# Mutating a minibinder against CheW

The target is the bacterial chemotaxis protein CheW.

Target sequence: MAETTNLQLCSFQLADATFGLDTMLVQEIIKVPDITKVYLAPKEITGIINLRGKIVTIIDLAIKLELTTEVEMTNRKIIIVESQEEHFGLVVDNINDVIHIDGEELDAAPSNVRVAQSRFISGVFRDNEQLIAILNLNEVINPAEKKTE

Starting binder: MSEKEKEKIIKEIKELEKLVEKLQKKLIKLHKEAKAFFRAQMKIFKKYFPDDKELYKKFMKLPSDYFRSYLDLNEFLEAAIEVLEKEIKELQQ

Predicted structure:
Amino acid sequence: MAETTNLQLCSFQLADATFGLDTMLVQEIIKVPDITKVYLAPKEITGIINLRGKIVTIIDLAIKLELTTEVEMTNRKIIIVESQEEHFGLVVDNINDVIHIDGEELDAAPSNVRVAQSRFISGVFRDNEQLIAILNLNEVINPAEKKTE
Amino acid sequence: MSEKEKEKIIKEIKELEKLVEKLQKKLIKLHKEAKAFFRAQMKIFKKYFPDDKELYKKFMKLPSDYFRSYLDLNEFLEAAIEVLEKEIKELQQ
């Protein structure tokens, strides 16, 4: 994949942390509907939904990143993303705002980010008093991830 | 209110719901077109003005303002569906 310096992020909240996702990857944002469970799916796969005739796999991002949230599922939002003509839903706590950043202002993941979580984070920057973690979407949706023993 | 009257009202509300769904599809299509435009804009910037950070900030204001408006419209249409579904459920009780 070509190096992306897209500096416009859709900011969202997940547990006590603030994240950003490239707005060009965002298709739409929906409230959590009834989700159909998938037998034997990994725990981070909440299930699937039928969104206007398309089957969309729903990923619980808090579970994927090993975060604990106090927000009830019914009060969360789903960010619908498109990658290589496939659609995925990322469950997040809430949508914040649009953030502009210069690619040169991105730093490596901070020292307090766990190793497992670092593969899902492509960079960080500070917006006022908040540290914002840039989500690595390809790693998040990639089913071939390897677990540390 | 009679059960026949409730069924007629529910049918009409479902037709309104379909109209909102059509608006959602149009908004999504507009978003795809807008993203294509902004990709083209960024290619021009990177090709001809890659080191001009002040021009870059001006280029990015337009897509940022657009995306905020898109989020607002997206939320409005979701809320409209929610209201119509609530009305249907209340009539079915």
């Amino acid at each position: 994949m070509a190096e992306t310096t897209n500096l416009q992020l859709c900011s969202f909240q997940l547990a006590d942390a603030t994240f950003g996702l490239d707005t060009m990857l965002v298709q739409e944002i929906i409230k959590v509907p009834d989700i159909t469970k998938v037998y034997l799916a990994p725990k981070e796969i909440t299930g699937i939904i039928n969104l206007r005739g398309k089957i969309v796999t729903i990923i619980d991002l808090a579970i994927k990143l090993e975060l604990t949230t106090e927000v009830e599922m019914t009060n969360r939002k789903i960010i619908i993303v498109e990658s290589q003509e496939e659609h995925f839903g990322l469950v997040v706590d809430n949508i914040n705002d649009v953030i502009h950043i210069d690619g040169e202002e991105l730093d490596a993941a901070p020292s307090n980010v766990r190793v497992a979580q670092s593969r899902f984070i492509s960079g960080v920057f500070r917006d006022n008093e908040q540290l914002i973690a840039i989500l690595n979407l390809n790693e998040v949706i990639n089913p071939a991830e390897k677990k540390t023993e | 209110m009679s059960e026949k009257e409730k069924e007629k009202i529910i049918k009409e509300i479902k037709e309104l719901e379909k109209l909102v769904e059509k608006l959602q599809k149009k908004l999504i299509k507009l978003h795809k077109e807008a993203k294509a435009f902004f990709r083209a804009q960024m290619k021009i910037f990177k090709k001809y003005f890659p080191d001009d950070k002040e021009l870059y900030k001006k280029f990015m204001k337009l897509p940022s303002d657009y995306f905020r408006s898109y989020l607002d419209l997206n939320e409005f249409l979701e809320a409209a569906i929610e209201v119509l579904e609530k009305e249907i459920k209340e009539l079915q009780q």

Every structure and outcome here comes from prediction, and nothing was measured.

## Trial 1: Y70L

The starting binder is the first template, the design that a mutation has to beat. Tyr70, on its second helix, hydrogen-bonds to the backbone of CheW's Gln27.

Y70L is predicted to weaken affinity and is dropped. The variant has no reliable placement on the target. Leucine lacks tyrosine's hydroxyl and reach, so the likely cost is that backbone bond.

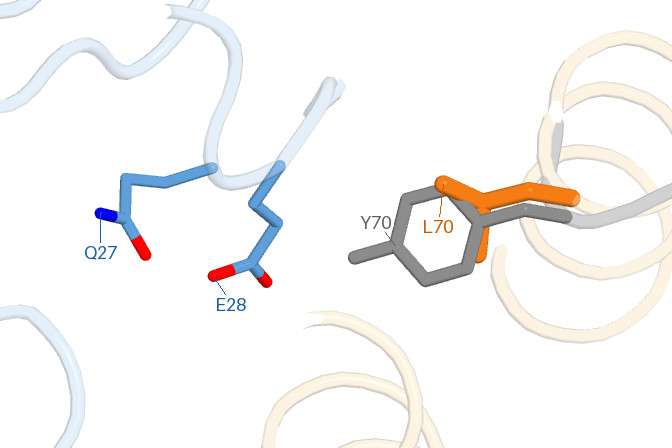
Y70L beside target Gln27 and Glu28, with the old side chain in gray, the new one in orange and target residues in blue. Throughout, dashed lines are the polar contacts of just the one model drawn; the description keeps to bonds found in a majority of the models.

## Trial 2: P63K

Pro63, in the binder's second helix, only grazes target Gln8.

The sequence containing P63K is predicted to bind more tightly and becomes the template. Lys63 lies against target Gln8 and Met24. Binder Met60 gains a backbone hydrogen bond to Gln8, while binder Lys53 loses its salt bridge to target Glu104. Lysine probably helps by reaching farther and by suiting a helix better than proline.

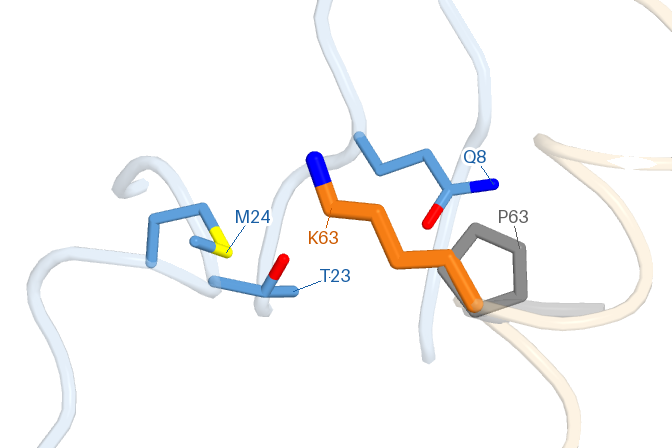
P63K with target Gln8, Thr23 and Met24.

## Trial 3: F38Y

Phe38, on the binder's first helix, rests against target Met24.

The modelled interaction keeps about the same strength, so the template stays. Tyr38 has no consistent contact with CheW, which suggests that the old ring's contact contributes little.

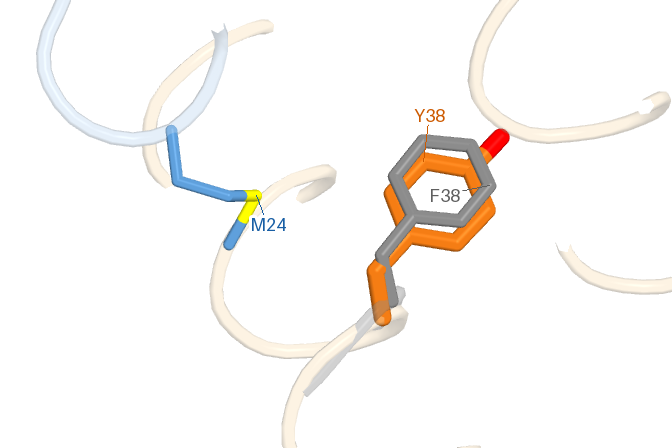
F38Y near target Met24.

## Trial 4: I28V

Ile28, also on the first helix, leans on CheW's Glu28.

I28V improves predicted affinity and is kept. Valine preserves the contact. Elsewhere, binder Gln24 now touches and hydrogen-bonds to target Arg52, and binder Glu78 bonds to the backbone of target Lys31. The smaller side chain may let the helices settle differently.

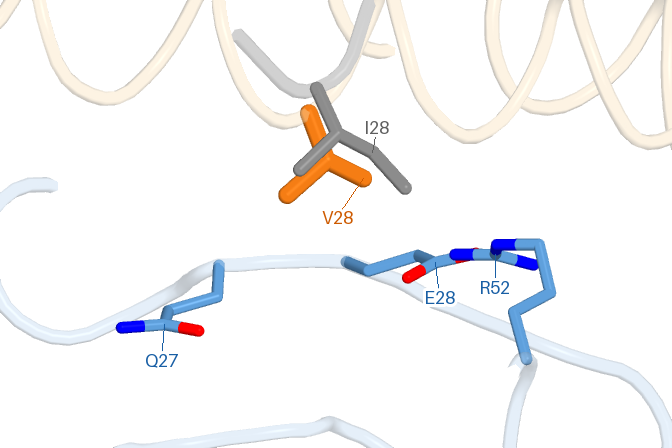
I28V with target Gln27, Glu28 and Arg52.

## Trial 5: K63R

The template's Lys63 lies along target Gln8 and Met24.

With K63R, the binder is expected to hold about as tightly, and lysine stays. Arg63 still touches Met24 and hydrogen-bonds to Gln8. Either long, helix-friendly side chain seems to serve, and the added bond brings no clear benefit.

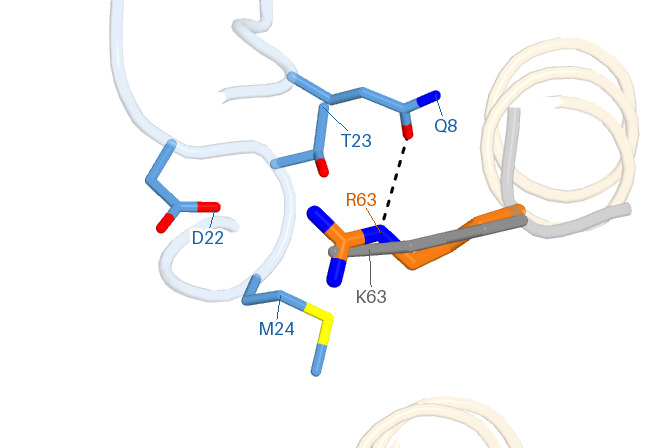
K63R with target Gln8, Asp22, Thr23 and Met24.

## Trial 6: V28Y, M60L and F67Y

Binder Val28 touches target Glu28, and Met60 brushes target Gln8 and His100. Binder Phe67 nestles among CheW's Cys10, Thr23, Val26 and Val98.

The predicted interaction loses a great deal of strength, and all three mutations are discarded. No dependable binding arrangement emerges. Tyr28 may be too bulky, or Tyr67 may push a hydroxyl into a mostly nonpolar patch, but the trial cannot separate these effects from M60L.

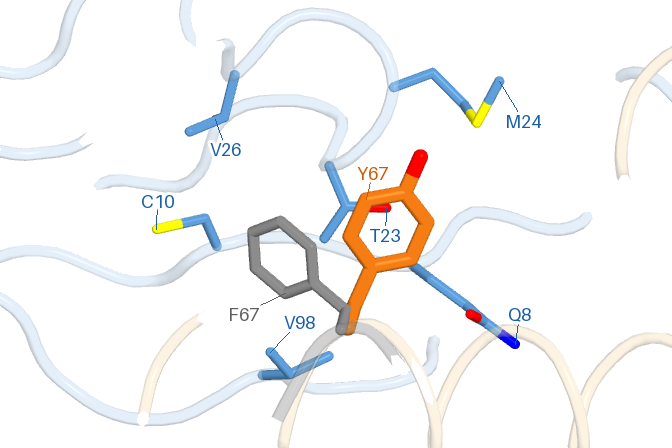
F67Y with target Gln8, Cys10, Thr23, Met24, Val26 and Val98.

## Trial 7: S64L, N74F and E82D

On the binder's second helix, Ser64 lightly touches target Gln8 and Val98. Asn74 hydrogen-bonds to the backbone of target Ile29, and Glu82 forms a salt bridge with target Lys31.

Predicted affinity falls sharply, so the template stands. Again the binder's position is uncertain. Phenylalanine cannot make Asn74's side-chain bond, and the shorter aspartate may struggle to reach Lys31, though no single mutation can be blamed.

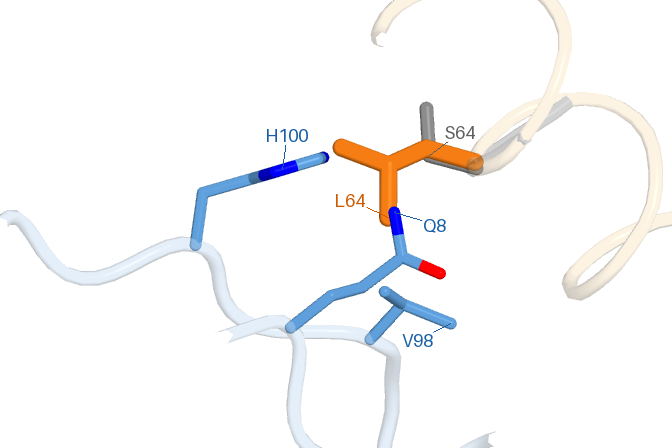
S64L laid onto the earlier design's pose, with target Gln8, Val98 and His100.

## Trial 8: H31N

Binder His31 hydrogen-bonds to the backbone of target Val26 and sits against Gln27.

The H31N sequence binds more tightly in the prediction and takes over as template. Asn31 bonds to the backbone of both residues, and binder Lys32 is no longer close to the like charge of target Lys54. A compact amide may fit this exposed backbone better than a ring.

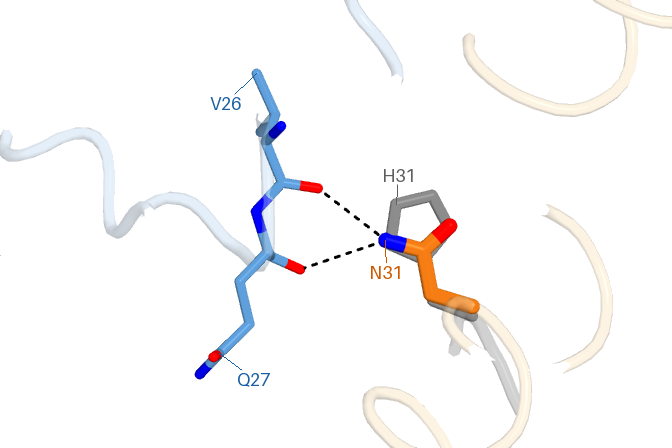
H31N with target Val26 and Gln27.

## Trial 9: S64L, R68K and A79D

Binder Ser64 skims target Gln8, Val98 and His100. Arg68 forms a salt bridge with target Asp97, touches Val98 and bonds to its backbone. Ala79 has no regular partner on CheW.

The computed interaction is far weaker than the template's, and the set is dropped. The binder sits differently, with Leu64 against target Cys10, Thr23, Val26, Ile29 and Val98. Lys68 keeps only the salt bridge, and Asp79 finds no partner. Leucine may be drawing the helix toward the patch that held Phe67, but that is an inference.

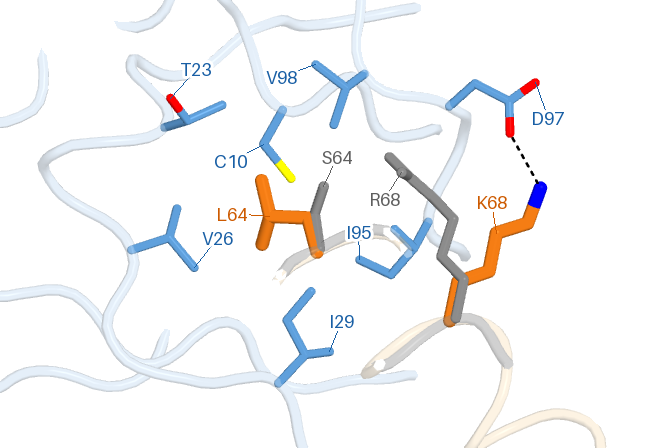
S64L and R68K, with the old binder laid onto the new pose, beside target Cys10, Thr23, Val26, Ile29, Ile95, Asp97 and Val98.

## Trial 10: K25E, R68K and A79D

Binder Lys25 lies against target Arg52. Arg68 again engages target Asp97 and Val98, while Ala79 makes no lasting contact.

Together these mutations raise predicted affinity, and all enter the template. Glu25 still touches Arg52, and Asp79 forms a salt bridge with target Lys31. Lys68 retains only its contact with Val98. Placing acids near basic target residues plausibly outweighs that loss, although no mutation is tested alone.

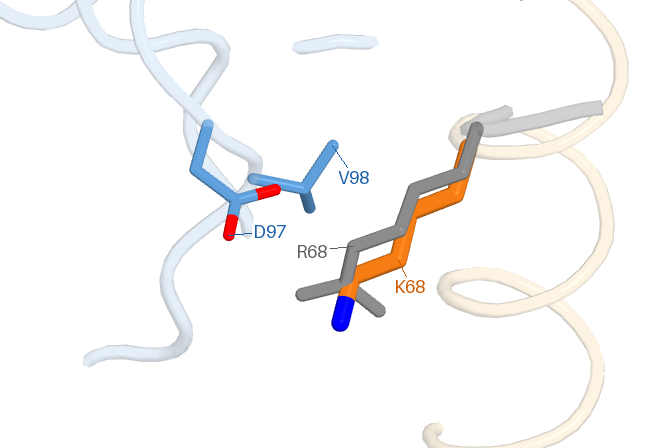
R68K with target Asp97 and Val98.

## Trial 11: S64L, E75L and I81K

Binder Ser64 now makes a backbone hydrogen bond with target Gln8. Neither Glu75 nor Ile81 has a steady contact with CheW.

This sequence is predicted to bind more tightly and becomes the template. Leu64 keeps the bond and fits against target Gln8, Val98 and Ile99. Leu75 grazes target Ile29 and Lys77, while Lys81 stays clear. Binder Lys68 gains the Asp97 salt bridge and Val98 backbone bond, and Phe67 trades target Cys10 and Val26 for Met24.

Added nonpolar contact may explain the gain. However, S64L also appears in two much poorer variants, so any benefit seems to depend on the surrounding sequence.

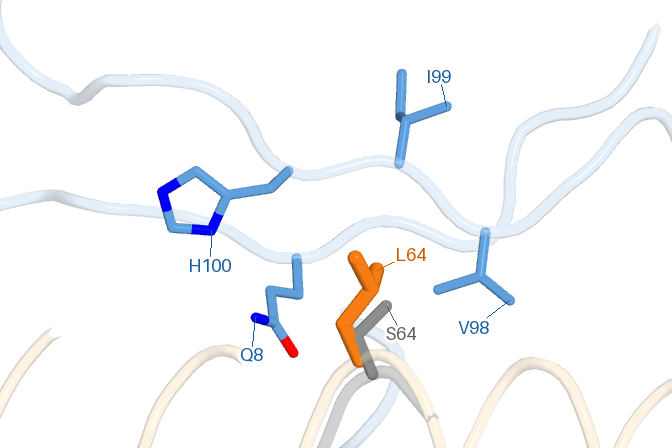
S64L with target Gln8, Val98, Ile99 and His100.

## Trial 12: Q41L, L64K and N74Q

Binder Gln41, on the first helix, has no stable target contact. Leu64 covers target Gln8, Val98 and Ile99, while Asn74 touches target Glu28 and Ile29 and bonds to the latter's backbone.

The modelled interaction loses strength, and the template is retained. Leu41 makes no consistent contact. Lys64 keeps the Gln8 backbone bond but otherwise touches only Val98, and Gln74 loses Ile29 altogether. Binder Lys68 loses its backbone bond, while Leu71 exchanges target Ile95 and Asp97 for Cys10. Lysine may suit this nonpolar spot poorly, and glutamine may be too long for asparagine's bond.

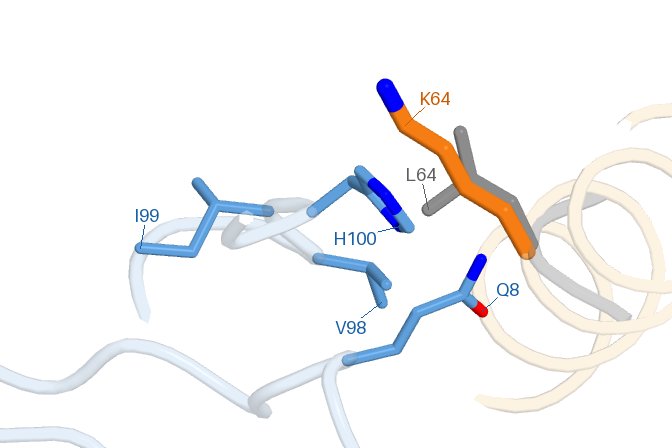
L64K with target Gln8, Val98, Ile99 and His100.

## Trial 13: Q41L

This time only binder Gln41 changes, a residue with no regular partner on CheW.

Q41L leaves predicted affinity about as it is and is not adopted. Leu41 also stays off the target, which points to L64K, N74Q or both as the source of the previous trial's loss.

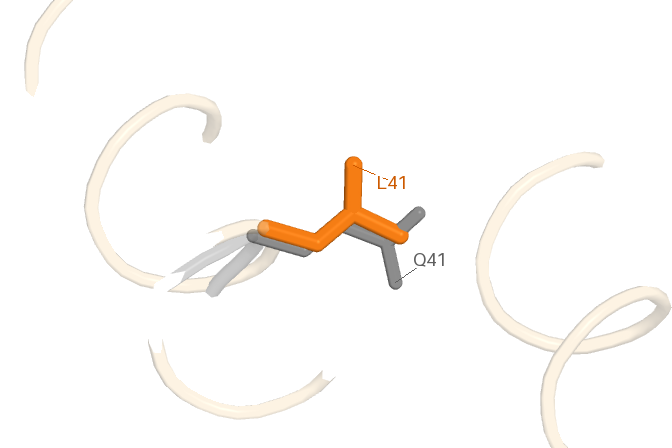
Q41L, with no target residue close enough to draw.

## Trial 14: Y56R, F67Y and L75K

Binder Tyr56 lies against target Ala2 and Asn6 and hydrogen-bonds to Asn6. Phe67 contacts target Thr23, Met24 and Val98, and Leu75 brushes target Ile29 and Lys77.

The sequence is expected to bind far more loosely and is set aside. Its placement on CheW is unreliable. Arg56 removes an aromatic ring, and Lys75 could bring a positive charge near target Lys77. F67Y features in a second large loss, making it suspect, though it is never isolated.

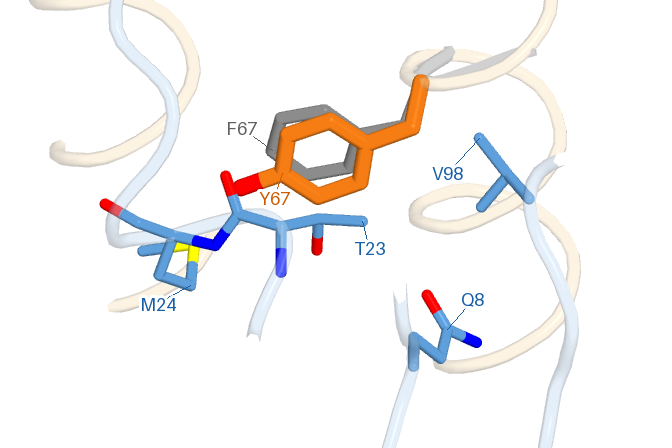
F67Y laid onto the earlier design's pose, with target Gln8, Thr23, Met24 and Val98.

## Trial 15: K35R, L64M and F67L

Binder Lys35 touches target Met24 and hydrogen-bonds to the backbone of Met24 and Val26. Leu64 and Phe67 flank target Val98, with Leu64 also bonded to Gln8.

The predicted interaction is weaker, so the template stays. Arg35 gains contact with target Gln27 but loses the Val26 bond. Met64 reaches target His100, and Leu67 trades Met24 for Gln8. Binder residues 60 and 64 both lose their backbone bonds to Gln8, although Lys63 gains a hydrogen bond to it. The lost backbone bonds may matter more than the new contacts.

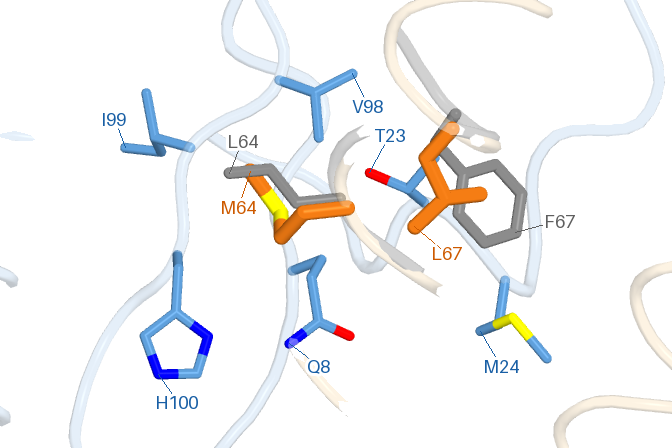
L64M and F67L with target Gln8, Thr23, Met24, Val98, Ile99 and His100.

## The resulting design

The best design comes from trial 11 and carries K25E, I28V, H31N, P63K, S64L, R68K, E75L, A79D and I81K. It is predicted to bind far better than the starting binder, with a confidently modelled interface.

Final sequence: MSEKEKEKIIKEIKELEKLVEKLQEKLVKLNKEAKAFFRAQMKIFKKYFPDDKELYKKFMKLKLDYFKSYLDLNLFLEDAKEVLEKEIKELQQ

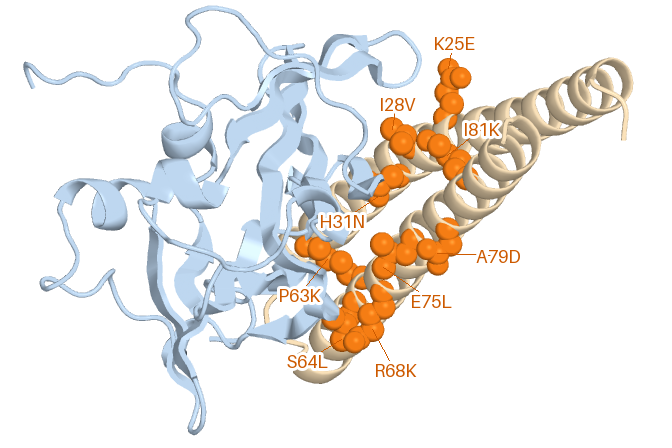
The final complex, with CheW in pale blue, the binder in pale orange and side chains that differ from the start as orange spheres.

## What CheW wants from a binder

The predictions favor hydrogen bonds to CheW's exposed backbone from Met24 to Lys31, supplied by binder Asn31, Lys35, Tyr70, Asn74 and Glu78. They also favor nonpolar side chains around target Val98, here Leu64, Phe67 and Leu71, although leucine at 64 works only in some combinations. Binder Tyr56 extends the interface to target Asn6.

Around these, the favored designs have a compact valine at 28 and a long side chain, lysine or arginine, at 63. Charges complement the target, with binder Lys68 facing Asp97 and the acids at 79 and 82 facing Lys31.

The clearest thing to avoid is replacing Tyr70 with a side chain that cannot make its hydrogen bond. Combined mutations also argue, less directly, against tyrosine or leucine at 67, lysine at 64 and larger residues at 74. The substitutions tried at 38 and 41 make little predicted difference.